The target is the bacterial ribosomal silencing factor RsfS: MIAEKPLAEQDEKKIFLIKDLLEDKKAENIVILDLREISSVTDTMVVASGHSDRHVQAVSEFLLQEMKKHGFYPLGSEGLQGGRWALLDYGEIVVHVFYDEVRQHYDLEGVWRDAPVIFDGRGTENNYSVTE

The starting binder is a nanobody, numbered sequentially along its chain: QVQLVESGGGLVQPRGSLRLSCAASGFTSSILLESWYRQAPGKEREMVSTILVVFGLTNYSDSVKGRFTISRDNAKNTVYLHMNSLKPEDTAVYYCNAFTPTGEPWGQGTQVTVSS

In silico complex, binder last:
Amino acid sequence: MIAEKPLAEQDEKKIFLIKDLLEDKKAENIVILDLREISSVTDTMVVASGHSDRHVQAVSEFLLQEMKKHGFYPLGSEGLQGGRWALLDYGEIVVHVFYDEVRQHYDLEGVWRDAPVIFDGRGTENNYSVTE
Amino acid sequence: QVQLVESGGGLVQPRGSLRLSCAASGFTSSILLESWYRQAPGKEREMVSTILVVFGLTNYSDSVKGRFTISRDNAKNTVYLHMNSLKPEDTAVYYCNAFTPTGEPWGQGTQVTVSS
Repeated sequence: MIAEKPLAEQDEKKIFLIKDLLEDKKAENIVILDLREISSVTDTMVVASGHSDRHVQAVSEFLLQEMKKHGFYPLGSEGLQGGRWALLDYGEIVVHVFYDEVRQHYDLEGVWRDAPVIFDGRGTENNYSVTE
Repeated sequence: QVQLVESGGGLVQPRGSLRLSCAASGFTSSILLESWYRQAPGKEREMVSTILVVFGLTNYSDSVKGRFTISRDNAKNTVYLHMNSLKPEDTAVYYCNAFTPTGEPWGQGTQVTVSS
């Protein structure tokens, strides 16, 4: 089920920048989740996949560098070298980039199934998907 | 390295309840998610429940949905599996697992036996 509240203007700009950068590096199955009524830690979770450990590394490093050029610095980052799960914490927005096999193995789609969806790029070869 | 220690297993009557604990210790790293798996004799290990640690989002296998609840005490770095309405087919060794940026450690397992 998708229910959307208006995003703050600053958050919306940052979210769409992240989405565009992920698409530029051909990250797969991008989904953006609204956590504002679920979590007190962050407002938005951005999830994407890479098809290999090197792809995950490249996507996450590119995102980190390009966000800095736009003046956005993470509060923390983890896992960028490992290529299985990279975490970029921008405070109100947290970005996860997974090796696709890890995402499937842990059934991560089931974990966030009930979170409201801001953008859903899952399940298509053209990186755009409507509702599940 | 994160180390995981399960506890709380035992012998319980059908339709009874039990709470498993999985305490995380060792070198501090972010834990993205923690999972409970189980393995009955002669069967493959299967996922029971998963929790996304920071956000509290949860998932359950169909066989336990509505009967088991996963939760986490972040201050104690401990995840719990609250098992209700237990059935003989829930008999298994239960393992906890964590997914971290540097590894995916497993606990040693705790036995749950449901018998009449």

All structures and binding effects described here come from a prediction model, not from laboratory measurements.

The first variant, Asn97Gln + Phe99Glu, changes the binder's CDR3 loop. Asn97 hydrogen-bonds to target Tyr106, while Phe99 rests against target Trp85, Val102 and Tyr106. With these edits, the binder likely ranks below the starting design, which remains the running best. The model cannot place the variant reliably, so there are no contacts to interpret, though a charged glutamate would plausibly suit that hydrophobic patch poorly.

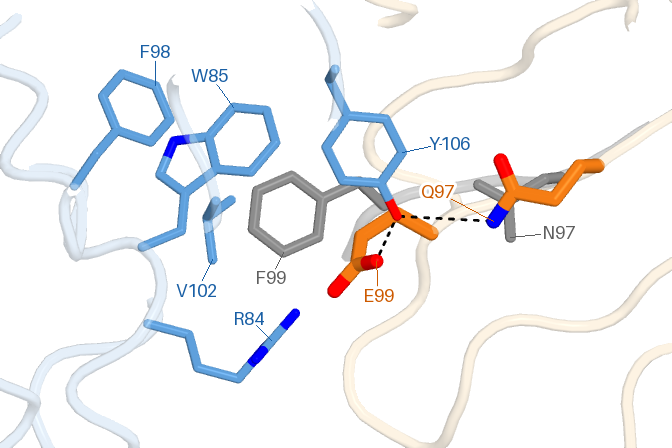
Asn97Gln + Phe99Glu, with old side chains in gray, new ones in orange, and target residues including Trp85, Val102 and Tyr106 in blue. Throughout, dashed lines are the polar contacts of just the one model drawn; the text follows the consensus of the predictions, so the two can differ.

Phe55Tyr + Asn97Phe changes the same asparagine along with CDR2's Phe55, which sits among target Leu35, Thr42, Met45 and Val94. This variant is predicted to leave the binder better able to bind, and both edits carry forward. Tyr55 keeps most of that packing and adds a hydrogen bond to target His96, while Phe97 lies against target Tyr106. The new bond may help, but this pair alone cannot assign credit.

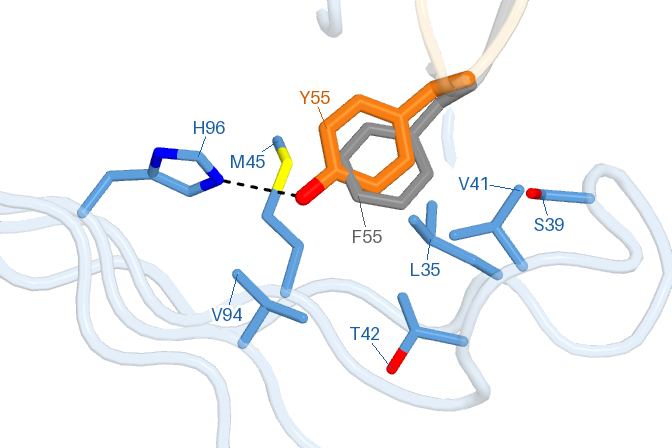
Phe55Tyr among target Leu35, Thr42, Met45 and His96.

In CDR1, Ser29Tyr + Ser30Phe replaces two serines: Ser29 grazes target Glu78, and Ser30 hydrogen-bonds to it. The bottom line is poorer predicted binding. Tyr29 stays peripheral, and Phe30 gives up the bonds to reach target Trp85, Leu87 and His96. The added packing may not repay the lost polar contacts.

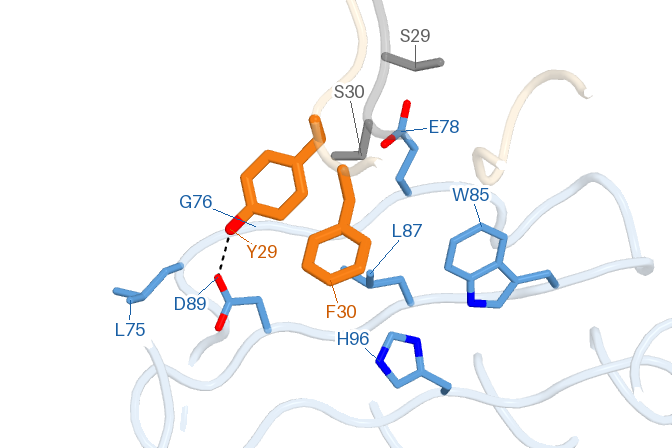
Ser29Tyr + Ser30Phe near target Glu78, Trp85, Leu87 and His96.

Leu32Tyr + Leu52Met swaps a CDR1 leucine touching target Trp85 and Phe98, and a CDR2 leucine touching target Val111. With the running best as the baseline, the pair raises computed affinity and is kept. Tyr32 hydrogen-bonds to the target backbone at Glu78 and Trp85, and contacts both residues and Leu87. Met52 spans target Trp85, Val111 and Trp112. Either the backbone bonding or methionine's flexible reach could account for the gain.

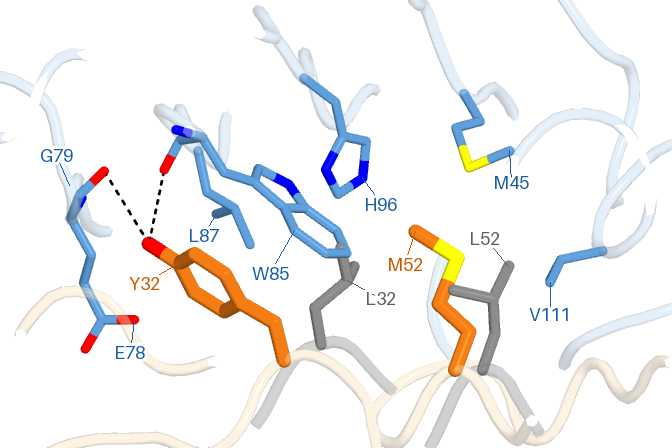
Leu32Tyr + Leu52Met with target Glu78, Trp85, Leu87 and Val111.

Next comes Leu33Val + Tyr55Asn. CDR1's Leu33 leans on target Trp85, and Tyr55 fills the pocket beside target His96. Once these edits are in, affinity is expected to be far lower. Val33 still meets target Trp85 and adds Leu108, but Asn55 retains only target Leu35. The emptied pocket is the likelier cause, although neither edit is tested alone.

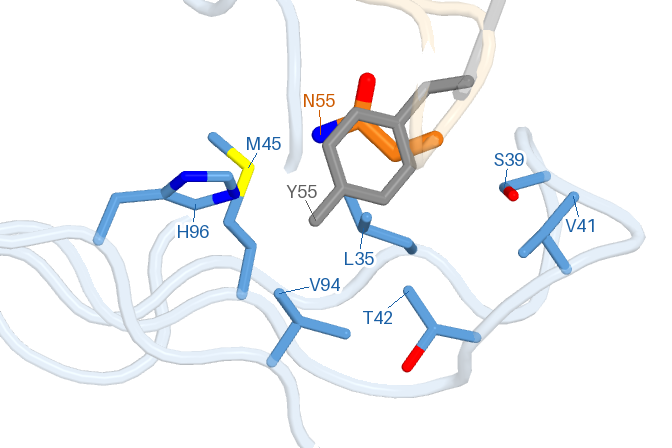
Tyr55Asn among target Leu35, Thr42, Met45 and His96.

Ser30Lys + Tyr55Val replaces the side chains that hydrogen-bond to target Glu78 and His96, respectively. By the model's reckoning, this is a much weaker binder than the running best. Lys30 touches Glu78 without forming a salt bridge. Val55 contacts target Leu35, Thr42 and Met45, and its backbone bonds to target Ser39, but it misses His96. Losing both original bonds and the ring probably outweighs what is gained.

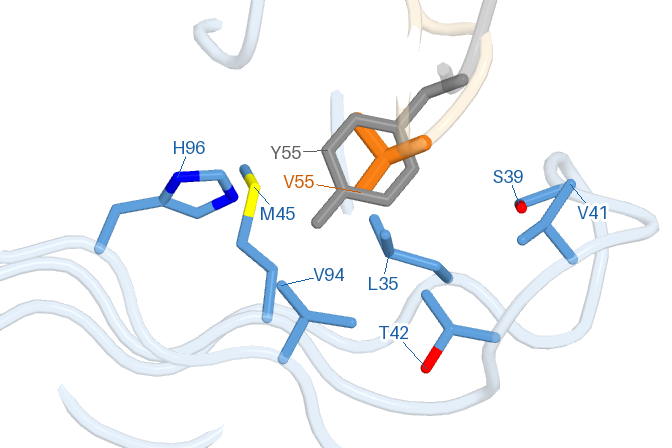
Tyr55Val with target Leu35, Ser39, Met45 and His96.

Pro101Leu alters a CDR3 proline that rests on target Glu78. With this edit, the binder likely ranks below the running best. Leu101 only skims target Glu78 and Gly79, and the binder's CDR1 contacts shift, with Ser30 losing its bond to Glu78. Proline's rigidity may help hold the neighboring loops in place.

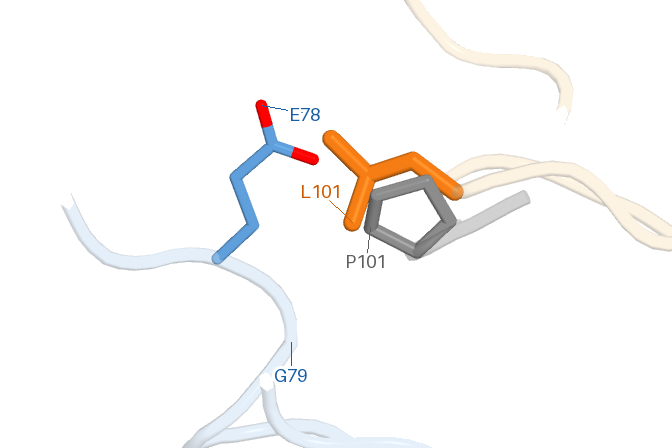
Pro101Leu beside target Glu78 and Gly79.

Tyr32Leu + Tyr55Phe restores two starting residues, replacing the tyrosines that bond to the target's backbone and His96. The variant is predicted to leave the binder far less able to bind. Leu32 returns to target Trp85 and Phe98, and Phe55 contacts target Leu35, Thr42 and Met45. Neither side chain can hydrogen-bond, which suggests that packing alone is a poor substitute here.

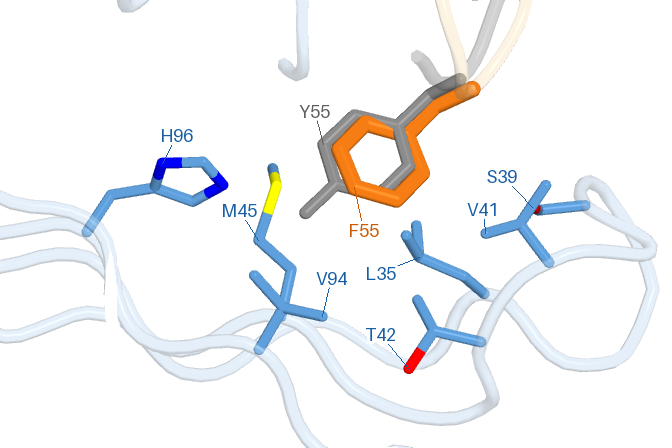
Tyr55Phe, one edit of the pair, among target Leu35, Thr42, Met45 and His96.

Tyr55Phe alone removes just the hydroxyl that bonds to target His96. The bottom line is poorer modelled binding. Phe55 still nestles among target Val41, Thr42, Met45, Val94 and His96, so the hydrogen bond itself appears to matter. The drop is smaller than with both tyrosines replaced, implying that Tyr32 contributes too.

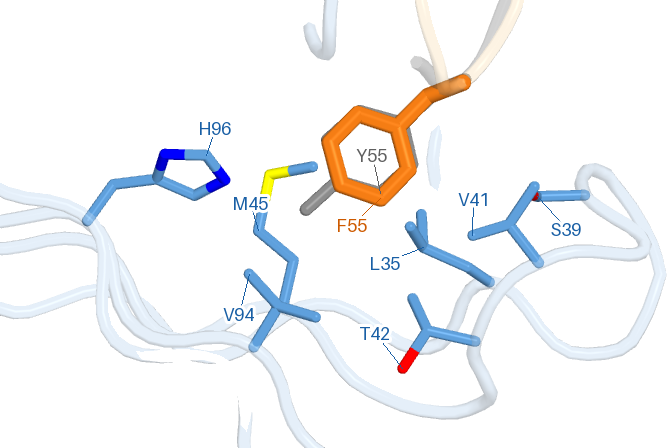
Tyr55Phe with target Val41, Thr42, Met45, Val94 and His96.

Leu57Met changes a CDR2 residue that contacts target Val111. Against the running best, it keeps predicted affinity about at baseline, and Leu57 stays. Met57 meets target Ile38 and Met45 instead, apparently an even exchange of hydrophobic contacts.

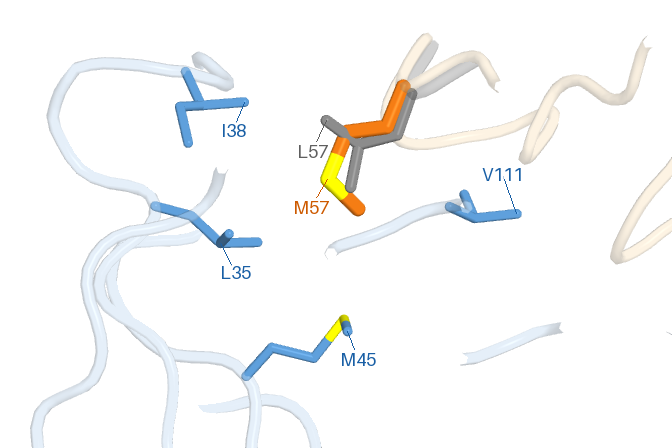
Leu57Met near target Ile38, Met45 and Val111.

Ser35Val edits a CDR1 serine that has no consistent contact with the target. Once valine is in the sequence, affinity is expected to be higher, and this becomes the running best. Val35 only brushes target Tyr106, but binder Leu33 and framework Met47 now press against that ring, and Leu33 also reaches target Leu108. The benefit may be indirect, with valine organizing a hydrophobic cradle for Tyr106.

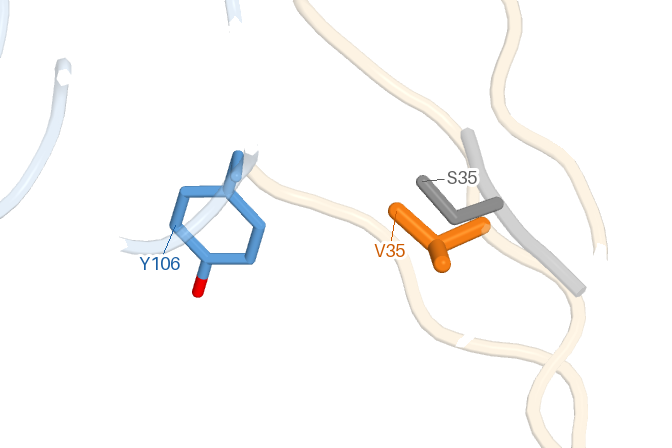
Ser35Val beside target Tyr106.

Tyr32Arg + Phe97Asn exchanges two aromatics. At this point Tyr32 bonds to the backbone of target Glu78 and touches Trp85 and Leu87, while Phe97 lies on target Tyr106. By the model's reckoning, the variant is a stronger binder than the running best, so both edits stay. Arg32 preserves the packing, bonds to the target backbone at Glu78 and Trp85, and adds a salt bridge to Glu78. The restored Asn97 hardly reaches Tyr106. Arginine's long stem and positive tip offer the likelier explanation, though its effect is not isolated.

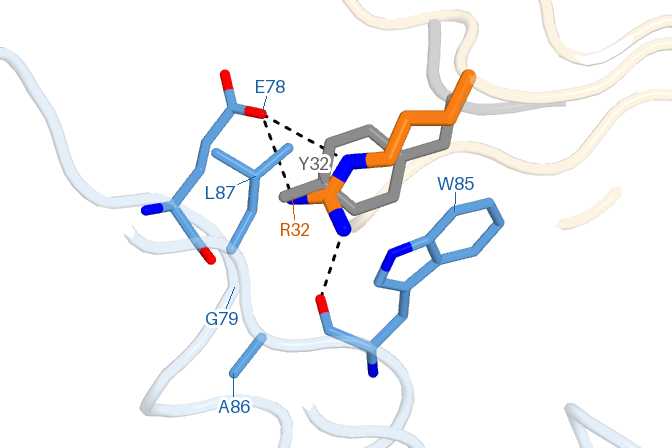
Tyr32Arg with target Glu78, Trp85 and Leu87.

Arg32Asn + Thr50Tyr replaces that salt-bridging arginine and a CDR2 threonine touching target Val111. With these edits, the binder likely ranks far below the running best. Asn32 keeps only target Trp85. Tyr50 contacts target Tyr106, Leu108 and Val111 and bonds to the Tyr106 backbone, but binder Leu33 and Val35 lose contacts there. Asparagine is probably too short, and the new ring may crowd its neighbors.

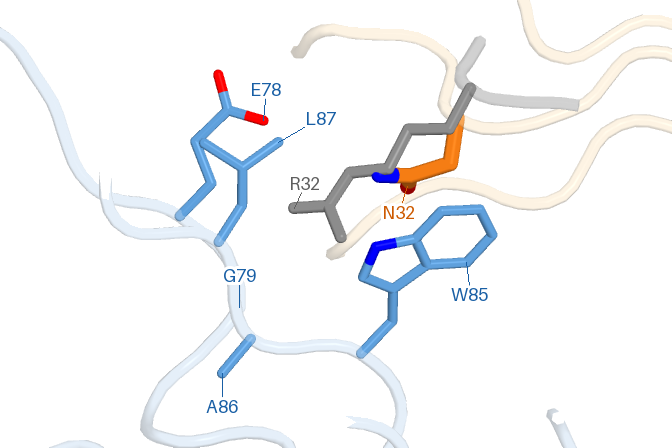
Arg32Asn with target Glu78, Trp85 and Leu87.

Tyr55Lys + Thr58Leu changes the pocket tyrosine and a CDR2 threonine at the edge of target Gly110 and Val111. The variant is predicted to leave the binder much less able to bind. Leu58 makes a backbone-to-backbone hydrogen bond with target Val111, but Lys55 loses the pocket contacts and merely grazes target Ile38. That largely nonpolar pocket is presumably a poor home for a charge.

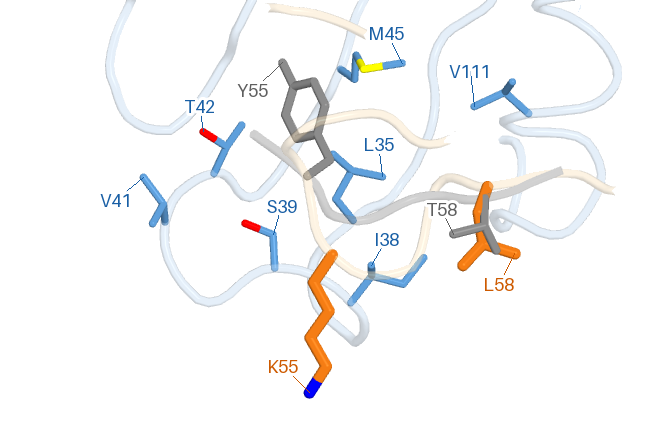
Tyr55Lys + Thr58Leu near target Leu35, Ile38, Met45 and Val111.

Leu57Ile moves the branch point of a side chain resting on target Val111. With the running best as the baseline, it lowers computed affinity. Ile57 keeps Val111 and adds target Ile38, so the contacts do not explain the loss.

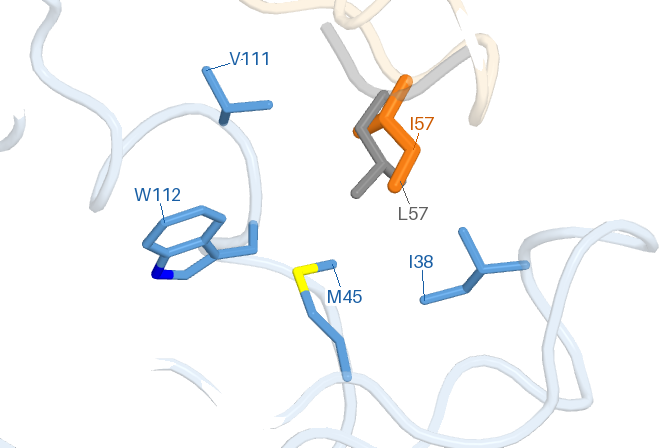
Leu57Ile near target Ile38, Met45, Val111 and Trp112.

Arg32Trp + Phe99Ile replaces the arginine paired with target Glu78 and the ring lying against target Trp85, Val102 and Tyr106. Once both edits are in, affinity is expected to be far lower. Trp32 packs broadly and hydrogen-bonds to Glu78, but lacks the salt bridge and backbone bonds, while Ile99 loses Val102. Either change could be costly.

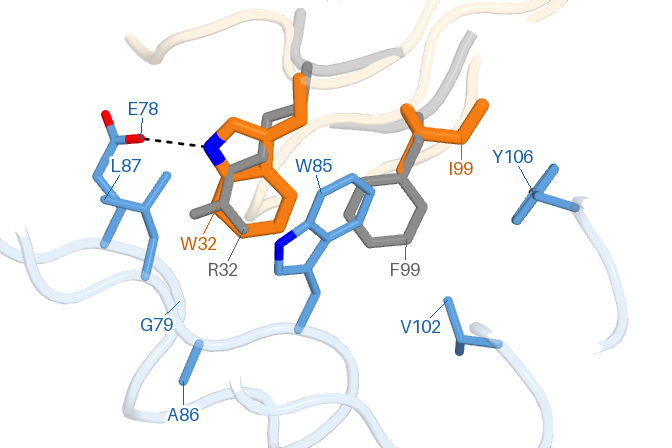
Arg32Trp + Phe99Ile with target Glu78, Trp85, Val102 and Tyr106.

The overall best design carries Leu32Arg + Ser35Val + Leu52Met + Phe55Tyr. Its interface is modelled with confidence, and it is predicted to bind far better than the start: QVQLVESGGGLVQPRGSLRLSCAASGFTSSIRLEVWYRQAPGKEREMVSTIMVVYGLTNYSDSVKGRFTISRDNAKNTVYLHMNSLKPEDTAVYYCNAFTPTGEPWGQGTQVTVSS

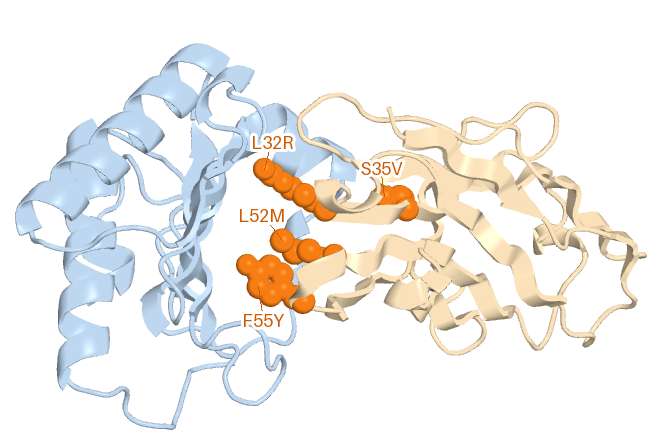
The final complex, with the target in pale blue, the binder in pale orange and side chains that differ from the start as orange spheres.

Against RsfS, the predictions favor hydrophobic packing anchored by a few well-placed polar contacts. Binder position 55 does best with tyrosine, whose ring sits against target Leu35, Val41, Thr42 and Met45 while its hydroxyl bonds to His96. Binder position 32 favors a long side chain that covers target Trp85 and Leu87 and bonds to the nearby backbone, with arginine also pairing with Glu78.

Around target Trp85, Tyr106 and Val111, the favored binder surface is nonpolar: Leu33, Val35, Met47, Met52 and Phe99, with leucine or methionine at 57. The best design also retains Asn59's hydrogen bond to target Asp107 and Glu104's salt bridge to target Arg84, though neither position is varied.

The predictions argue against small or charged residues at 55, isoleucine at 57 and leucine in place of Pro101. On the evidence of paired edits only, they also discourage bulk at 30, giving up the backbone bonds at 32 and replacing Phe99. Extra contacts alone are a poor guide, since several variants gain them and still lose predicted affinity.